Client: The site on this bacterial zinc finger DksA/TraR C4-type domain-containing protein mixes exposed nonpolar side chains with charges of both signs. How does a minibinder cover the greasy part while satisfying the charges around it?

The target is: MKREERSALKSKIEAAIVKTTAELERLEEATKPIAPENAIGRVSRMDAINNRGVSEAALRSARRKLTNLKIALTKIDAENFGICARCKRPIAPARLMYMPESTECVRCADR

The starting binder, 83 residues long, is: SPEEEDDNEQLLDDAPQVMRGLPAGKGIDADLMSGILYFAKIFLRRLGGVSDEELAKMSDAQILKLFFEVARRKLAERRARQQ

Consultant: It starts with two helices against target A94, M97, Y98 and V106, and acidic side chains reaching target K19, R95 and R107. All structures and binding outcomes here are computed, not measured. Each design is compared with the incumbent, the best so far.

Client: Take D14→Q with Y38→R. Binder D14 forms a salt bridge with target R95 and touches V106, while binder Y38 hydrogen-bonds to target E5 and lies against A94 and M97.

Consultant: This design ranks far lower, and the start remains the incumbent. No reliable placement emerges. Losing an ion pair and putting a charge on a nonpolar patch could each be responsible.

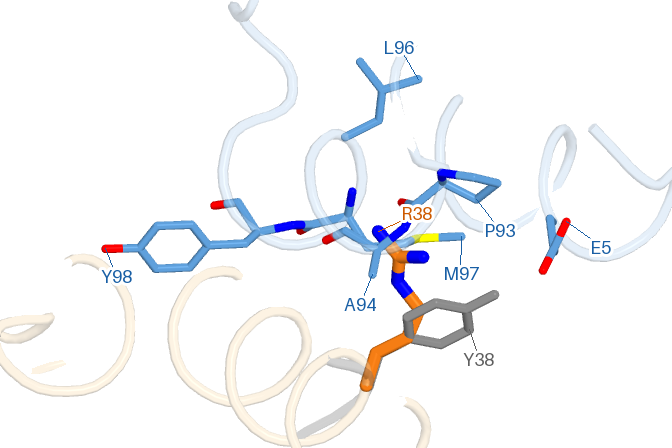
Y38→R overlaid on the earlier pose near target E5, A94 and M97, with the old side chain gray, the new one orange and target residues blue. Throughout, dashed lines are the polar contacts of just the one model drawn; the discussion ignores those that don't recur across predictions.

Client: What about Q17→R with D31→N? Binder Q17 rests on target Y98 and shares a backbone hydrogen bond with it. Binder D31 has a backbone hydrogen bond to target K12 and a salt bridge to K19.

Consultant: Predicted affinity increases greatly, so both mutations enter the incumbent. Binder R17 keeps the contacts with target Y98 and pairs with D110, despite the nearby positive charge of R95. Binder N31 gives up the salt bridge but hydrogen-bonds to both the side chain and backbone of target K12, nestling against it and A15. Either new arrangement could explain the gain.

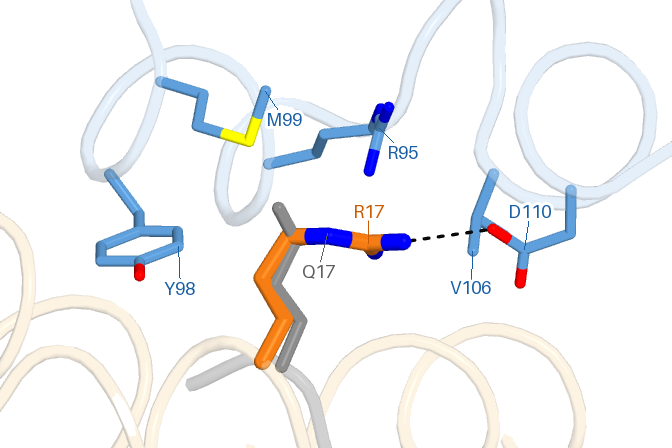
Q17→R beside target R95, Y98 and D110.

Client: And D13→I with D14→Y? Both binder aspartates touch target V106, and they pair with target R107 and R95 respectively.

Consultant: The predicted effect is strongly negative, with no dependable pose. Extra hydrophobic bulk beside the valine probably cannot replace acids that complement the arginines.

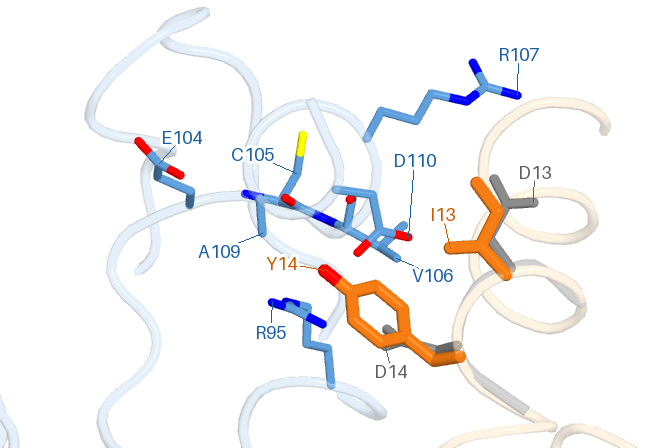
D13→I and D14→Y overlaid on the earlier pose near target R95, V106 and R107.

Client: Consider R17→E with N31→E. Binder R17 engages target Y98 and D110, and binder N31 hydrogen-bonds to target K12.

Consultant: That pair is predicted to bind much worse, and its placement is uncertain. Glutamate at binder position 17 might suit target R95, but would probably repel D110. At binder position 31, the longer acid may disrupt the hydrogen bonding.

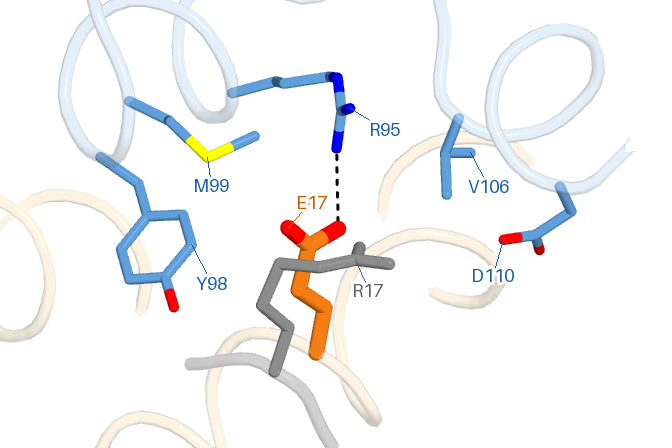
R17→E near target R95, Y98 and D110.

Client: How do G48→A and R79→A fare? These binder residues lie in a loop and helix 4 respectively, neither in sustained contact with the target.

Consultant: The rank is essentially unchanged, and the incumbent stays. The alanines make no lasting contact either, which likely explains the indifference.

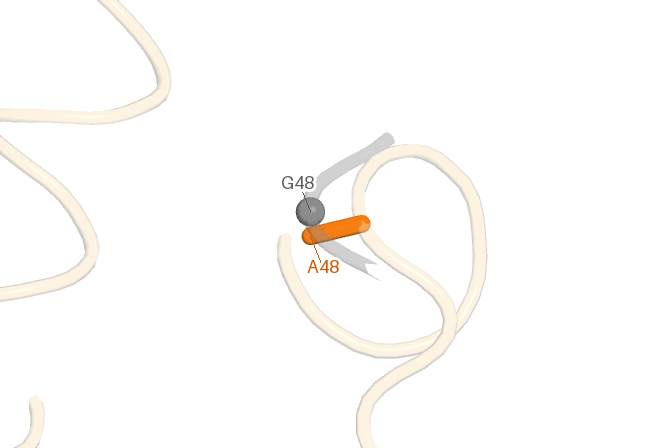
G48→A, with no target residue near enough to draw.

Client: Next is V18→Y with F39→L. Binder V18, in helix 1, touches target Y98, and binder F39, in helix 2, covers target A94.

Consultant: Predicted affinity decreases sharply, and no trustworthy pose results. Tyrosine may crowd a space that fits valine, while leucine may cover the small alanine less well than a flat ring does.

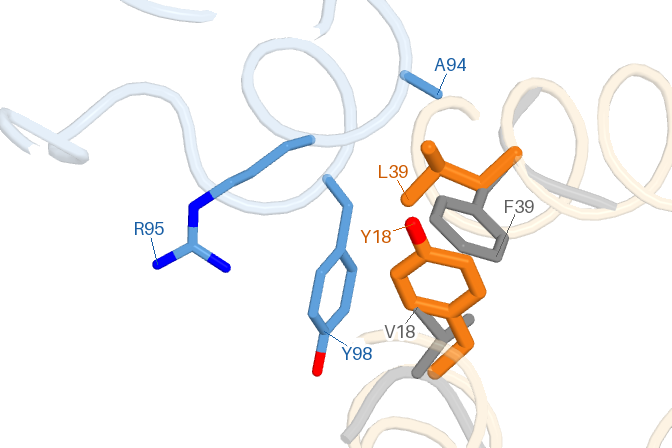
V18→Y and F39→L overlaid on the earlier pose near target A94, R95 and Y98.

Client: What of D6→Q with D14→V? Binder D6 pairs with target R107, and binder D14 with target R95, alongside V106.

Consultant: It ranks far lower and cannot be placed with confidence. Both mutations remove an arginine's acidic partner. Binder D14 is a recurring suspect, although none of these designs changes it alone.

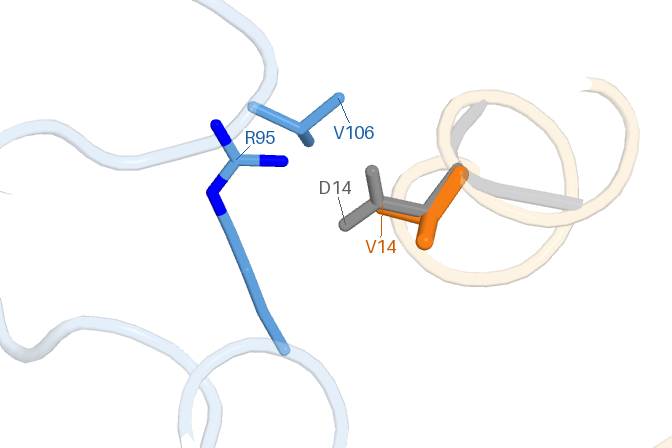
D14→V overlaid on the earlier pose beside target R95 and V106.

Client: Suppose the mutations are V18→P and R46→N. Binder V18 sits against target Y98, while binder R46, in helix 2, has no regular partner on the target.

Consultant: The design is predicted to bind far worse, with no clear binding geometry. Proline lacks the backbone hydrogen-bond donor that a helix uses, so distortion of helix 1 is plausible. The other mutation may contribute too.

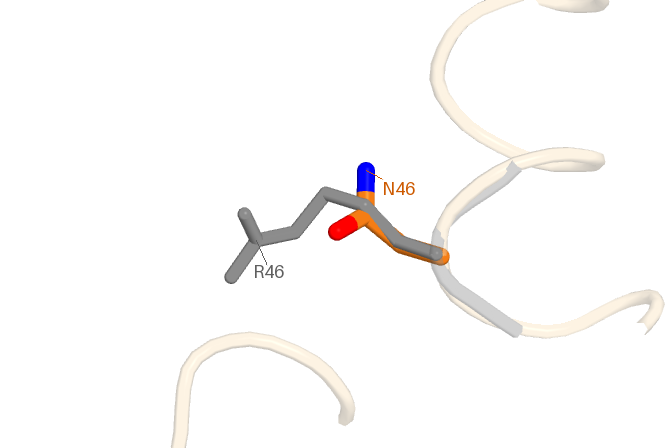
R46→N overlaid on the earlier pose, with no target residue within drawing range.

Client: And R17→L with Y38→L? Binder R17 contacts target Y98 and D110, and binder Y38 spans target E5, A94 and M97.

Consultant: Here the predicted effect is large and negative. The pose is unresolved, but leucine can supply neither the salt bridge to target D110 nor the hydrogen bond to E5. Nonpolar contact alone seems insufficient at one or both positions.

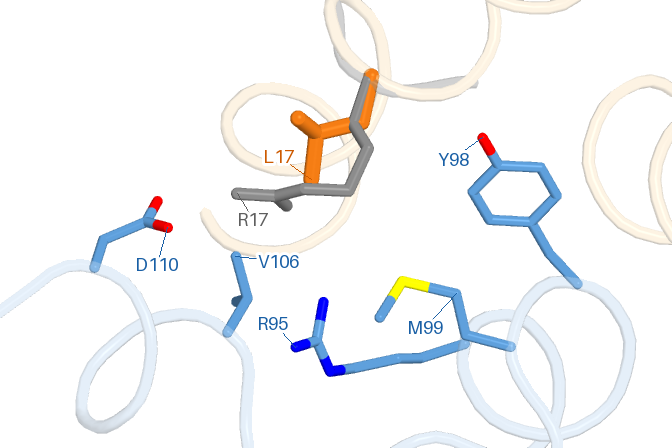
R17→L overlaid on the earlier pose near target R95, Y98 and D110.

Client: What happens with V18→L and N31→D? The binder's valine touches target Y98, and its asparagine meets target K12 and A15.

Consultant: Predicted affinity decreases greatly. Binder D31 regains its salt bridge to target K19 but loses part of the hydrogen bonding to K12. Binder L18 still touches target Y98, yet the surroundings rearrange: binder L32 and I36 lose that tyrosine, R17 loses its backbone hydrogen bond to it, and D14 and F39 gain contact. Either the reshuffle or the loss of asparagine could be costly.

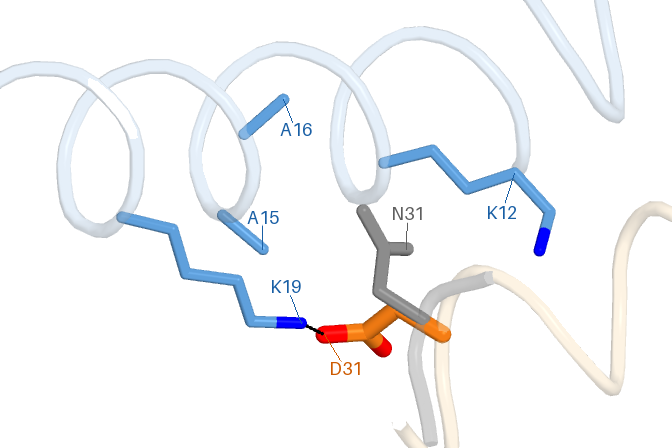
N31→D among target K12, A15, A16 and K19.

Client: Then D29→E with N31→M? Binder D29, in a loop, lies against target K19 and forms a salt bridge with it. Binder N31 hydrogen-bonds to target K12.

Consultant: This one ranks much lower, without a credible pose. Methionine cannot reproduce an amide's hydrogen bonds, and glutamate's extra length may misplace the loop's charge.

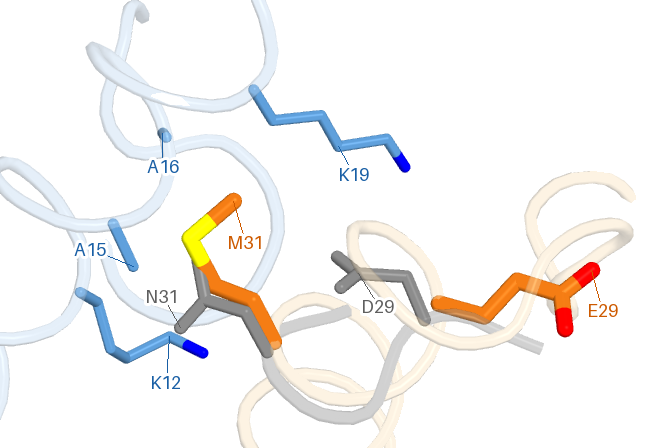
D29→E and N31→M overlaid on the earlier pose near target K12, A15 and K19.

Client: How about D7→E with I42→A? Neither binder residue, in helix 1 and helix 2 respectively, touches the target consistently.

Consultant: The design is predicted to bind better and becomes the incumbent, carrying both mutations forward. Binder E7 only grazes target A92 and P93, and binder A42 just brushes target A94. Elsewhere, binder D6 gains a salt bridge to target R89, and binder Q10 hydrogen-bonds to the backbone of target P90 and A92. The benefit may be indirect, from helix 1 settling against this target loop, and neither mutation can take sole credit.

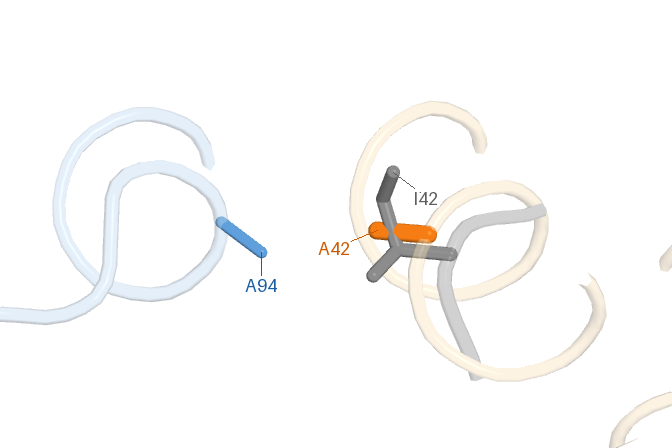
I42→A next to target A94.

Client: Now take D6→E with I36→V. Binder D6 pairs with target R89, and binder I36 leans on target Y98.

Consultant: It ranks lower. The binder shifts, its E6 finds no stable partner, and its V36 meets target V54 instead. Each mutation preserves chemical character, so side-chain length probably matters at one or both positions.

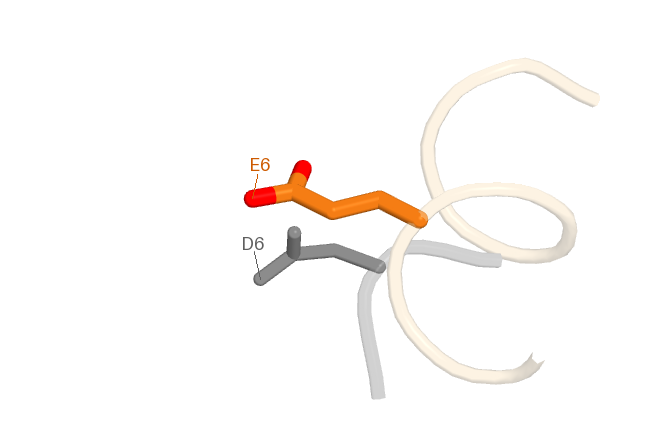
D6→E with the old binder overlaid on the new pose and no target residue close enough to show.

Client: What about L11→V with Y38→L? Binder L11 lightly contacts target A92 and A94. Binder Y38 hydrogen-bonds to target E5 and covers A94 and M97.

Consultant: The predicted effect is negative. The binder adopts another pose, with its L38 against target S61, A62 and K65 and its V11 making no persistent contact. Losing the tyrosine's ring and hydroxyl may loosen the original placement, consistent with the other replacements there, though none is isolated.

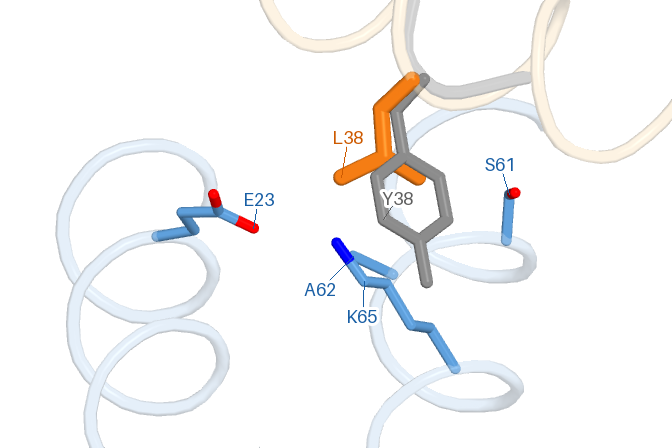
Y38→L near target S61, A62 and K65, with the old binder overlaid on the new pose.

Client: And P23→K with F43→V? Binder P23 is in a loop and F43 in helix 2, both without lasting target contacts.

Consultant: Predicted affinity decreases steeply. The pose changes, yet neither new residue holds the target, so the contacts do not explain the result. The originals may support the binder's own shape.

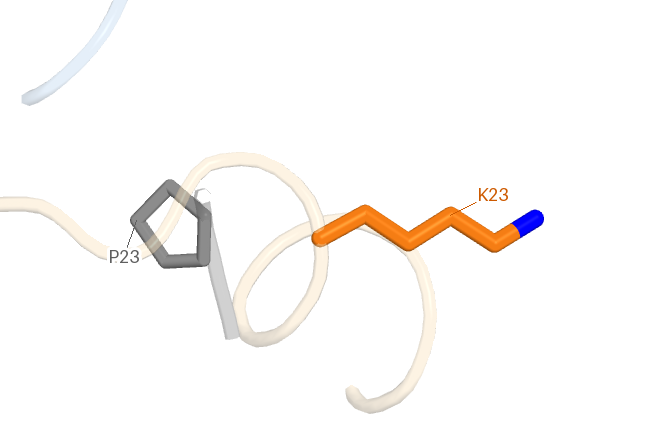
P23→K with the old binder overlaid on the new pose and no target residue in drawing range.

Client: Consider V18→M with F39→E. Binder V18 meets target Y98, and binder F39 rests on target A94.

Consultant: That combination is predicted to bind much worse and has no reliable pose. Burying a carboxylate against alanine would be costly, and methionine may fit less neatly than compact valine.

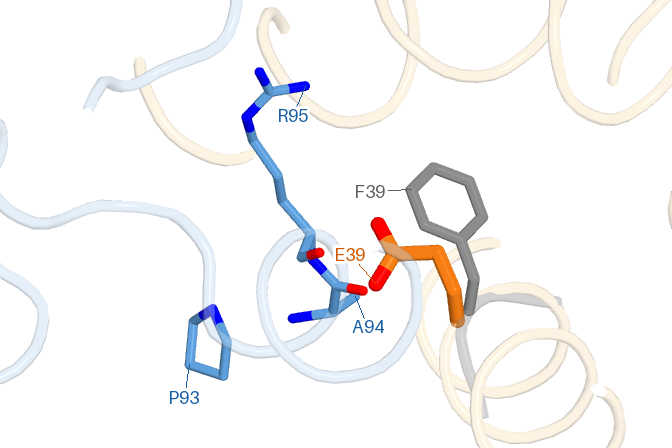
F39→E overlaid on the earlier pose near target P93, A94 and R95.

Client: What do G21→I and P23→D do? Binder G21, in helix 1, skims target Y98, while binder P23 has no sustained contact.

Consultant: The design ranks far lower. The binder sits differently, with its I21 against target N50 and V54 and its D23 without a steady partner. Isoleucine may not fit where glycine does, or the loop may need proline's rigidity.

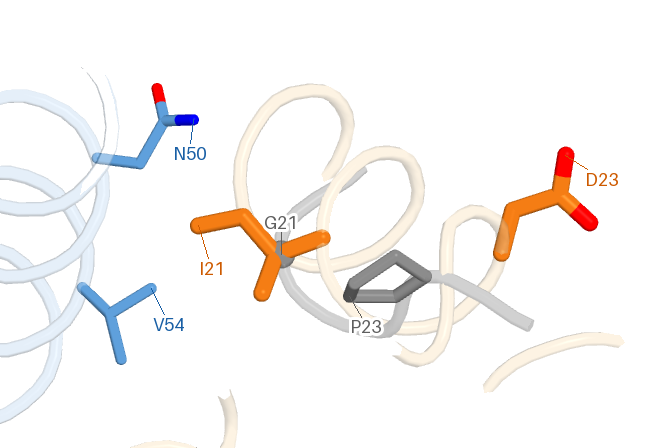
G21→I and P23→D with target N50 and V54, the old binder overlaid on the new pose.

Client: Which design ranks highest overall?

Consultant: The one carrying D7→E, Q17→R, D31→N and I42→A. It is predicted to bind far better than the start, and its interface is modelled with confidence.

Its sequence is: SPEEEDENEQLLDDAPRVMRGLPAGKGIDANLMSGILYFAKAFLRRLGGVSDEELAKMSDAQILKLFFEVARRKLAERRARQQ

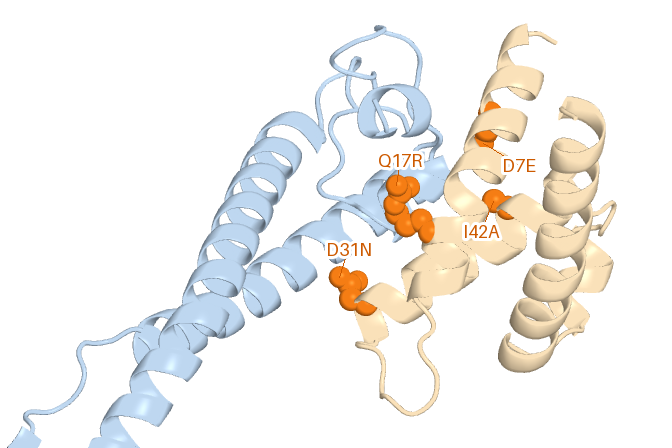
The whole final complex, with the target pale blue, the binder pale orange and side chains that differ from the start as orange spheres.

Client: So what does this target want from a binder?

Consultant: The predictions favor a closely fitted nonpolar center with matched polar partners around it. Binder V18, L32 and I36 supply aliphatic side chains around target Y98. The binder's aromatic Y38 and F39 cover target A94, with the tyrosine also reaching target M97 and E5.

Along helix 1, they favor aspartates at binder positions 6 and 14 for target R89 and R95, an amide at binder position 10 for the target's loop backbone, and arginine at binder position 17 for target Y98 and D110. Binder D13 and D14 also lie against target V106. On helix 2, the binder's neutral N31 and S34 hydrogen-bond to target K12, while the binder's loop residue D29 meets target K19. Binder E7 and the small A42 are favored as a pair.

Because the mutations come in pairs, individual preferences remain inferences. Still, the predictions argue against stripping helix 1 of its acids, putting bulk or proline at binder position 18, replacing R17, N31 or the interface aromatics, and assuming that residues with little target contact, such as binder G21, P23 and F43, are free to change.